Side-chain swaps in a minibinder against a bacterial pyridoxamine 5'-phosphate oxidase domain protein

The starting design is a 93-residue minibinder that rests its third and fourth helices against a bacterial pyridoxamine 5'-phosphate oxidase N-terminal domain-containing protein. The target chain shown may be just one domain of that protein. All the structures and binding outcomes described here come from computer prediction, and none has been measured.

Target sequence: MLHKMKAFLKEKDMCVLATCLGGKPHCSLMAYVTDDAGEVVYMTTLKDTQKYMNLKENPQVSLLIDNRERMDISRDRTCALTVSGSYFPPMDPQEKKSILSKISQKHSHLAQLVNDPRAEVLCIRIESFLLLEGALDAHFERVS

Starting binder sequence: GPLTAAEEGLDPEERAALAARQAEEMGKAFYAVTGSPDAPRWGAEIRAEMRAVPPEAYYSVLKEFIKENGLEKKVDSDSFEDLLVLFHDIMRS

Here is the predicted structure of the unmutated complex.
């Protein structure tokens, strides 16, 4: 089951990022990439966004990925993957540059955003997966 | 310029219908962010500008469009990122 959840995550390219501060949630639509192992999710955002300000104080995040855009499957067969994880910054400037290059290669529309002086890298360590297949078929896997 | 992925396999009438739908969706996004009655016009204008460039230029097109239309106070960084992601998704669909 875990490898299926990681494969679903690696197959997709967009998620909803949920952050929270002071009991107030914030959702945003984010382009992402993963590491090869499917254990870390990478994103980029500007420093003066609500999501970034939330993450500095509360690193706990949730990601939602689904496949409802698939017109070749019935609605009762759609999947939704919830990823629970924690934000952490890149270790050094070389890792930040490598991550930004990976994001730019997969998401060409972000190629110039990564050069904005306000641009930051979000690294998210995956802690657990919840896969819902249709309405009632739920699977849970803890990664760490 | 070359056809986008969304335009491939479409005849000229179908491409015109696609262009109209994309412009309308972008206009609705501008209306959601700004509340302005100019949003339908902005949707058509930004769609045409993005159609003329590769996705790598969408950041600059959107940034300059916001400046040229005096929208800097209405489009904060959260809204800018949301529009950039949404417009990319609209252009490829």
């Amino acid at each position: 089951m875990l490898h299926k959840m990681k494969a679903f995550l690696k197959e997709k390219d967009m998620c909803v990022l949920a952050t929270c501060l002071g009991g107030k949630p914030h959702c945003s639509l984010m382009a992402y990439v993963t590491d090869d192992a499917g254990e870390v999710v990478y994103m980029t955002t500007l420093k003066d966004t609500q999501k970034y300000m939330n993450l500095k104080e509360n690193p706990q995040v949730s990601l939602l990925i689904d496949n409802r855009e698939r017109m070749d499957i019935s609605r009762d067969r759609t999947c939704a993957l919830t990823v629970s994880g924690s934000y952490f910054p890149p270790m050094d400037p070389q890792e930040k540059k490598s991550i930004l290059s990976k994001i730019s290669q997969k998401h060409s529309h972000l190629a110039q955003l990564v050069n904005d002086p306000r641009a930051e890298v979000l690294c998210i360590r995956i802690e657990s997966f919840l896969l819902l297949e249709g309405a009632l078929d739920a699977h849970f896997e803890r990664v760490s | 310029g070359p056809l986008t992925a969304a335009e491939e396999g479409l005849d000229p009438e179908e491409r015109a219908a696609l262009a109209a739908r994309q412009a309308e969706e972008m206009g609705k996004a501008f209306y959601a962010v700004t509340g302005s009655p100019d949003a339908p016009r902005w949707g058509a204008e930004i769609r045409a500008e993005m159609r003329a460039v590769p996705p790598e230029a969408y950041y600059s097109v959107l940034k300059e469009f916001i400046k040229e239309n005096g929208l800097e106070k209405k489009v904060d960084s959260d809204s800018f990122e949301d529009l950039l992601v949404l417009f990319h998704d609209i252009m490829r669909s």

Binder helix 3 lies against a helical stretch of the target. Its Pro55 touches target His109, while its Glu56 rests on Ser108 and makes a backbone hydrogen bond to Gln112. Binder Tyr59 lies on Gln112 and Leu113 and hydrogen bonds to Asp116, and binder Ser60 adds hydrogen bonds to Gln112.

Binder helix 4 crosses the target's strands and neighbouring loops. Ser77 sits by target Leu46, Asp48 and Arg118, and binder Asp78 and Glu81 both form salt bridges with target Lys51. Further along, binder Val85 covers target Met14 and Leu29, His88 hydrogen bonds to target His109, and Arg92 pairs with target Asp13. Each variant makes one swap in the binder and is compared with the incumbent, the best design up to that point.

The E56Y variant comes out far behind in the prediction. Glu56 lies against target Ser108 in the incumbent, but with tyrosine there the binder has no reliable placement, so there are no new contacts to inspect. The hydrogen bond to target Gln112 uses the binder's main chain and could in principle survive a swap. This suggests that the difficulty lies with the side chain, where a flexible acid has given way to a neutral ring.

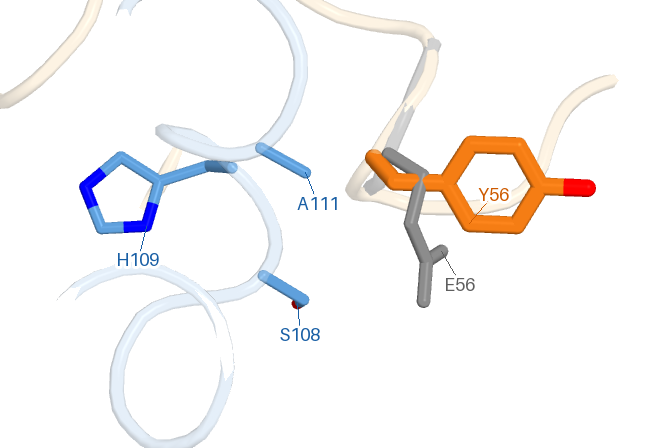
E56Y laid onto the earlier design's pose near target Ser108, His109 and Ala111, with the old side chain in gray, the new one in orange and target residues in blue. Dashes in these pictures mark polar contacts in a single prediction; the description keeps to bonds found in a majority of the models.

The swap E81F is predicted to destabilize the complex. Glu81 hydrogen bonds to target Thr45 and to the backbone of Leu46, and it balances the charge of Lys51. Phenylalanine can do none of this, and instead settles against target Met30, Thr44, Thr45 and Leu113. The site evidently has room for a ring, but the nonpolar contact does not seem to repay the loss of the polar bonds.

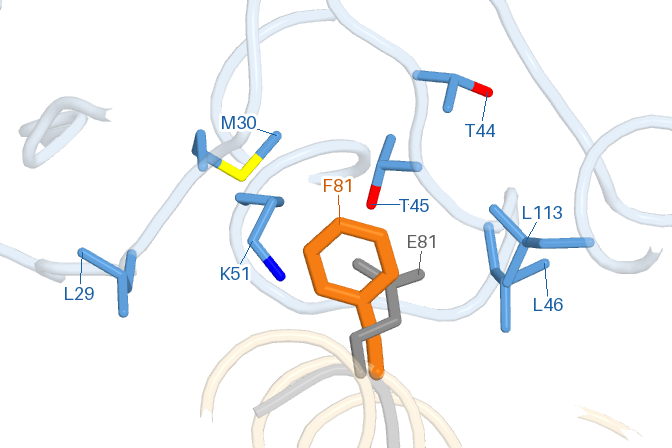
E81F among target Leu29, Met30, Thr44, Thr45, Leu46, Lys51 and Leu113.

With S60M, the prediction is essentially unchanged. Ser60 bonds to target Gln112 through both its main chain and its side chain. Methionine keeps the main-chain bond and replaces the other with packing against the same glutamine. The exchange appears to be about even, so the serine hydroxyl is probably dispensable, and the incumbent stays.

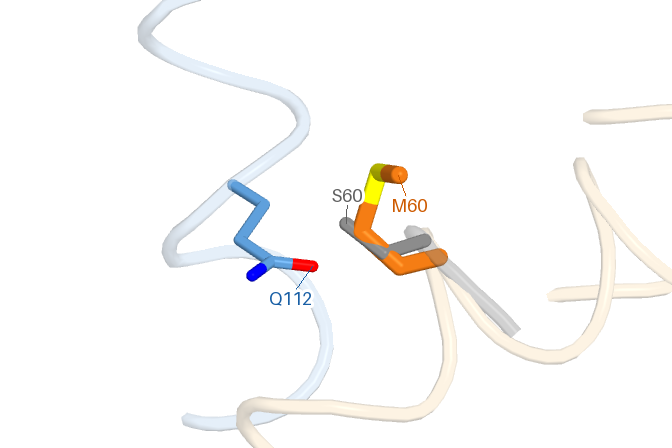
S60M beside target Gln112.

E56L is predicted to destabilize the complex severely. Leucine is much smaller than tyrosine, yet it too leaves the binder without a dependable pose when it replaces the glutamate next to target Ser108. Ring bulk alone therefore cannot account for both results. The two swaps both remove a negative charge and add hydrophobic surface, which may suit this spot poorly, although the contacts of Glu56 reveal no specific partner for its charge.

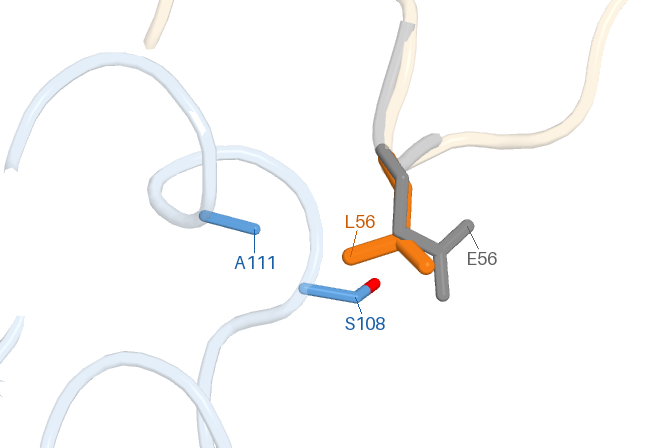
E56L laid onto the earlier design's pose, with target Ser108 and Ala111.

The prediction puts E81D far behind the incumbent. Aspartate keeps the charge of glutamate and is only one methylene shorter, but no trustworthy arrangement of the complex emerges. A likely reason is that the shorter side chain cannot carry its carboxylate to target Thr45, the Leu46 backbone and Lys51 at once. Hydrogen bonds depend closely on distance and angle, so a chemically conservative swap can be a large structural change.

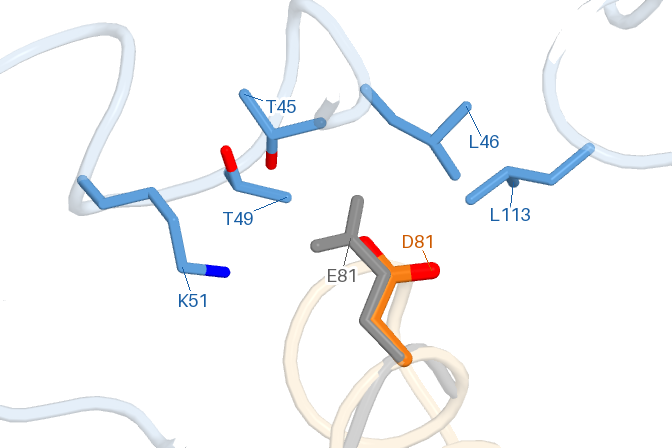
E81D laid onto the earlier design's pose, with target Thr45, Leu46, Thr49, Lys51 and Leu113.

S77R also comes out a long way behind in the prediction. The small Ser77 fits against target Leu46 and Asp48 and hydrogen bonds to both Asp48 and Arg118. With arginine, the binder's position becomes uncertain. The swap puts a long, positive side chain into a site that already holds a target arginine, so crowding and charge repulsion are both plausible causes.

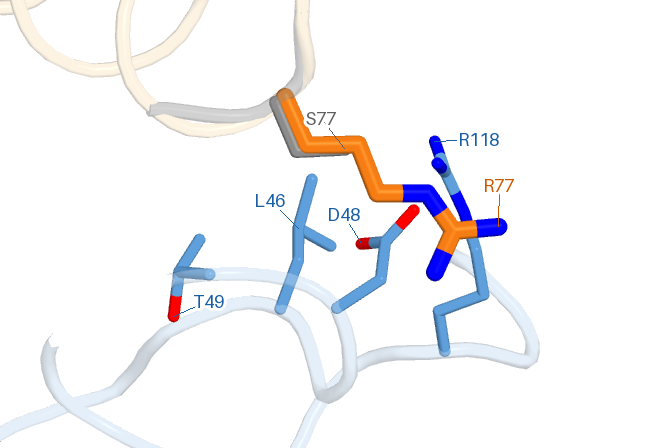
S77R laid onto the earlier design's pose, with target Leu46, Asp48, Thr49 and Arg118.

For E81R, the predicted result is a strongly destabilized complex. No convincing pose remains to compare with the bonds that Glu81 makes. Arginine has ample length, but it would bring a positive charge toward target Lys51, and its guanidinium group donates hydrogen bonds where the carboxylate accepts them. Length is apparently of little use when the end group is mismatched.

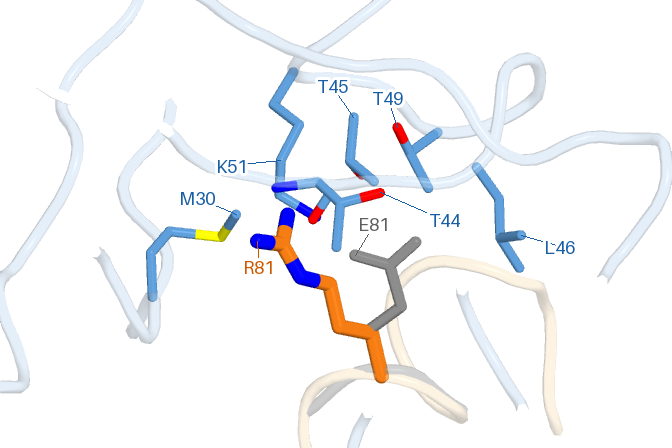
E81R laid onto the earlier design's pose, with target Met30, Thr44, Thr45, Leu46, Thr49 and Lys51.

The E81A variant falls far behind in the prediction as well. Alanine trims away the groups that reach target Thr45, Leu46 and Lys51, and the binder no longer docks in a well-defined way. Because a methyl group adds neither bulk nor charge, this is good evidence that the glutamate itself helps hold the modelled interface together. Phenylalanine may have fared less badly because it supplies some packing in return.

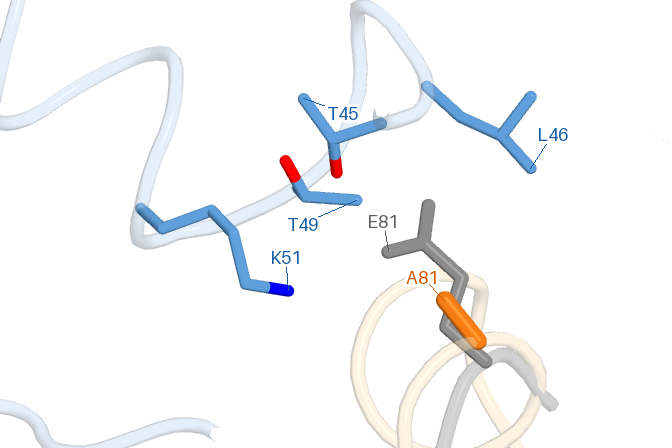
E81A with target Thr45, Leu46, Thr49 and Lys51.

A large predicted destabilization follows from D78Y. In the incumbent, Asp78 nestles against target Thr49 and Gln50, hydrogen bonds to the Gln50 backbone and pairs with Lys51. The tyrosine variant yields no reliable pose. Its ring cannot form the salt bridge, and its hydroxyl lies much farther from the main chain than the aspartate oxygens do, so it probably misses the backbone bond too.

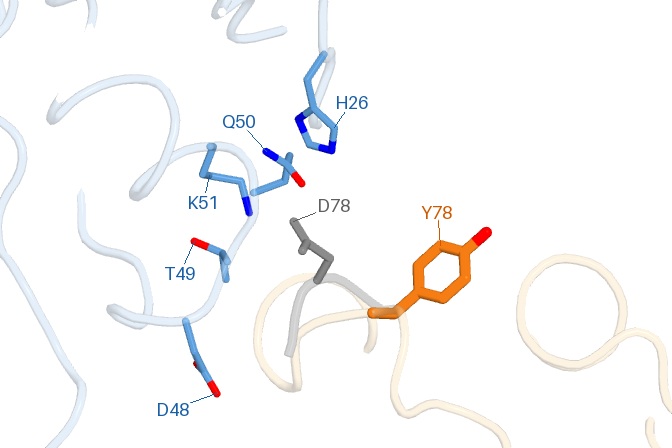
D78Y laid onto the earlier design's pose, with target His26, Asp48, Thr49, Gln50 and Lys51.

Y59F comes out far ahead in the prediction and becomes the incumbent. Removing the hydroxyl gives up the hydrogen bond to target Asp116, while the ring stays on Gln112 and Leu113. Contacts also shift elsewhere. Binder Pro55 now touches target Ser108, Asp78 gains a hydrogen bond to the Lys51 backbone, and Glu81 reaches Leu113, although Ser77 loses its bond to Arg118.

One reading is that the hydroxyl holds the binder slightly out of its best position, and that both helices seat better without it. A hydrogen bond at an interface also has to repay the cost of separating its partners from water, so it need not be a net gain. The following variants all carry Phe59.

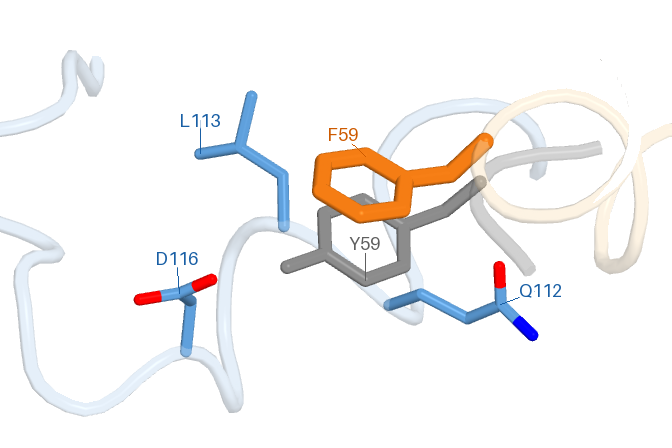
Y59F with target Gln112, Leu113 and Asp116.

Made again on this new incumbent, S77R is predicted to destabilize the complex greatly. This time the pose is clear enough to read. Arginine replaces the serine's hydrogen bond to target Asp48 with a salt bridge, but it also lies close to the like charge of target Arg118, and binder Pro55 loses touch with Ser108. Repulsion and a disturbed fit seem to outweigh the new ion pair. A charged side chain has to suit all its neighbours.

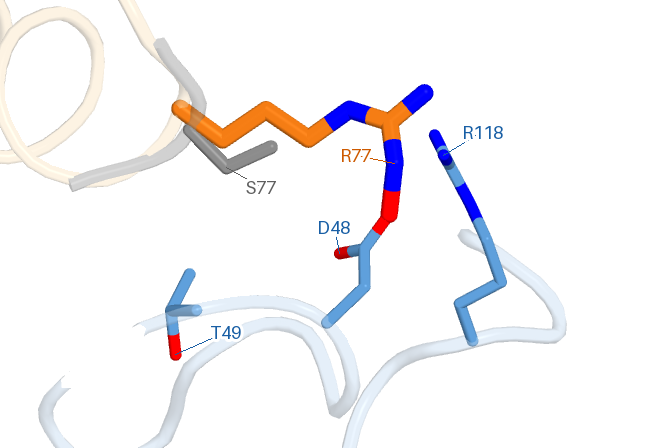
S77R with target Asp48, Thr49 and Arg118.

The D78I variant ends up far behind in the prediction. In this incumbent, Asp78 touches target His26, Thr49 and Gln50, bonds to the backbone of Gln50 and Lys51, and keeps its salt bridge with Lys51. Isoleucine offers none of those polar interactions, and the binder's placement becomes unreliable. Since both a ring and a compact hydrocarbon fare badly here, the missing carboxylate is the simplest explanation.

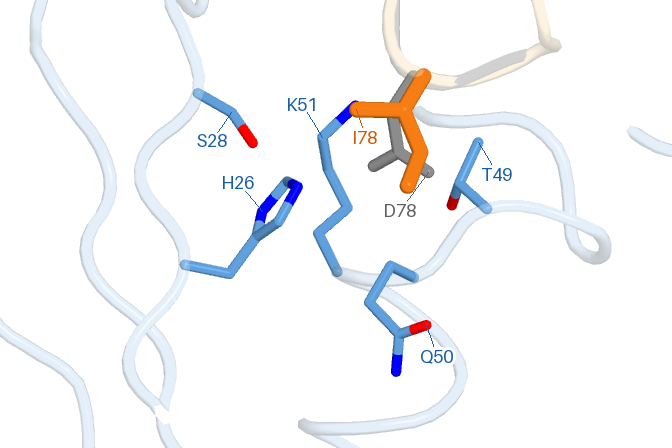
D78I laid onto the earlier design's pose, with target His26, Ser28, Thr49, Gln50 and Lys51.

F59M is predicted to destabilize the complex sharply. Phe59 lies across target Gln112 and Leu113, whereas the methionine variant has no settled pose. Both side chains are hydrophobic, so that property alone does not appear sufficient. Tyrosine and phenylalanine each support a defined complex, which suggests that this surface favors a broad, rigid ring over a flexible chain.

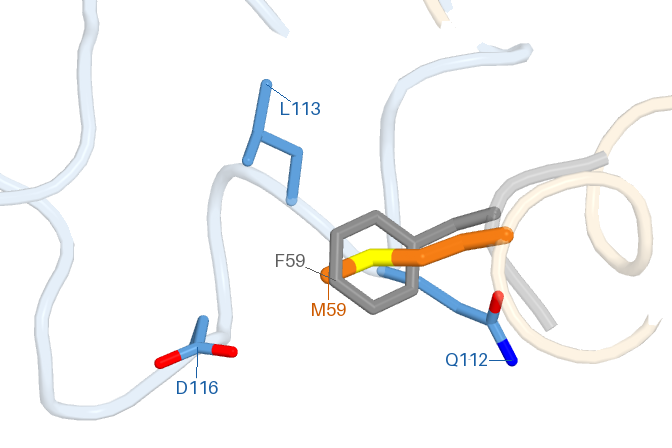
F59M with target Gln112, Leu113 and Asp116.

D78E comes out behind in the prediction, though by less than the uncharged replacements did. Glutamate keeps the packing, the backbone hydrogen bonds and the salt bridge with target Lys51, and even adds a hydrogen bond to Ser28. Elsewhere, binder Ser77 regains its bond to target Arg118, and Glu81 loses contact with Leu113. The contacts do not clearly explain the setback. Those two distant changes reverse shifts seen with Y59F, so the longer acid may nudge helix 4 out of its preferred seat.

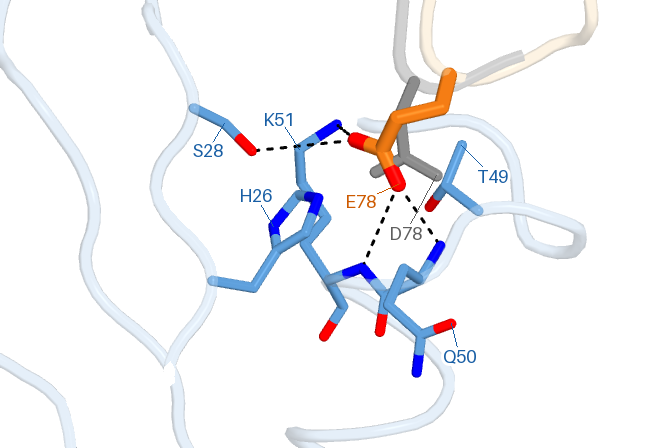
D78E with target His26, Ser28, Thr49, Gln50 and Lys51.

The swap D76S leaves the predicted outcome about level. Position 76 is in the binder loop just before helix 4, and neither aspartate nor serine makes a lasting contact with the target. Its charge seems to matter little, unlike that of Asp78 two residues along. The incumbent keeps its aspartate.

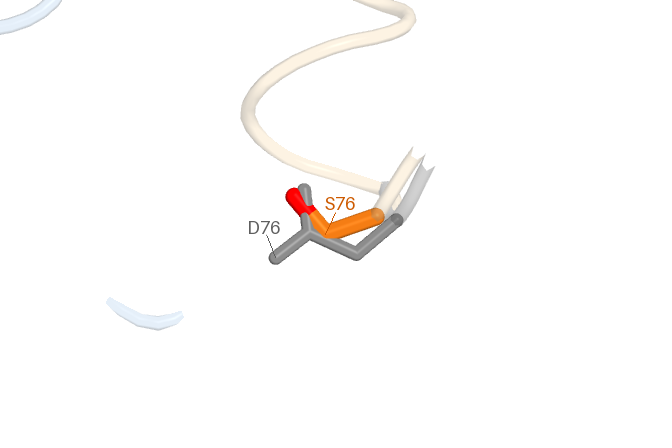
D76S, with no target residue close enough to be drawn.

A57Q is predicted to stabilize the complex and is carried forward as the incumbent. Position 57 lies in binder helix 3, where alanine and glutamine alike only graze target Gln112, so the contacts do not explain the gain. Glutamine is comfortable in a helix and well suited to an exposed surface, and an indirect effect on the binder is possible, but this is conjecture.

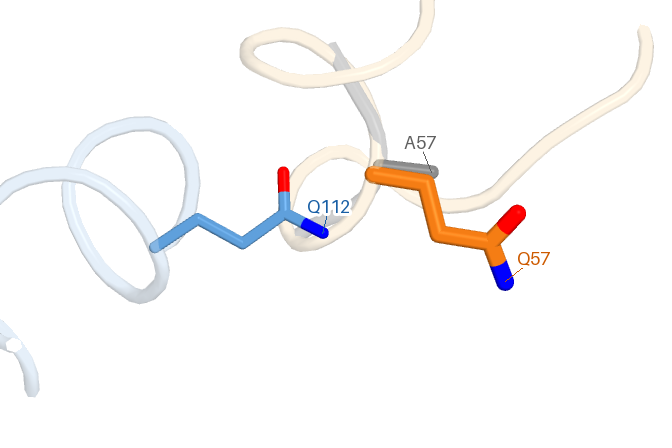
A57Q near target Gln112.

The best design overall is Y59F+A57Q, which comes out far ahead of the starting design in the prediction and has a confidently modelled interface.

Final binder sequence: GPLTAAEEGLDPEERAALAARQAEEMGKAFYAVTGSPDAPRWGAEIRAEMRAVPPEQYFSVLKEFIKENGLEKKVDSDSFEDLLVLFHDIMRS

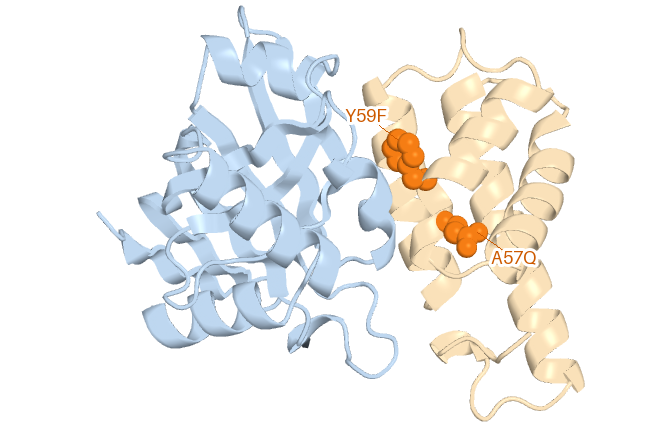
The whole final complex, with the target in pale blue, the binder in pale orange and the side chains that differ from the start as orange spheres.

Against this target, the predictions favor a pair of acids on binder helix 4 around target Lys51, each of a particular length. Position 78 does best as aspartate, bonding to the backbone of Gln50 and Lys51, and position 81 as glutamate, reaching Thr45 and the Leu46 backbone. Position 77 is better as a small, polar serine beside target Asp48 than as an arginine near Arg118. The rest of the helix extends the final interface, with binder Asp82, Val85 and Leu86 at target Leu29, His88 at His109, Asp89 at Met14 and Arg92 at Asp13, but these positions remain untested.

On helix 3, the predictions favor a plain aromatic ring at position 59, lying on target Gln112 and Leu113, together with glutamate at 56 and glutamine at 57. Position 60 tolerates methionine, and loop position 76 tolerates serine. The changes they disfavor are hydrophobic replacements for the acids at 56, 78 and 81, a positive charge at 77 or 81, a change of acid length at 78 or 81, and loss of the ring at 59.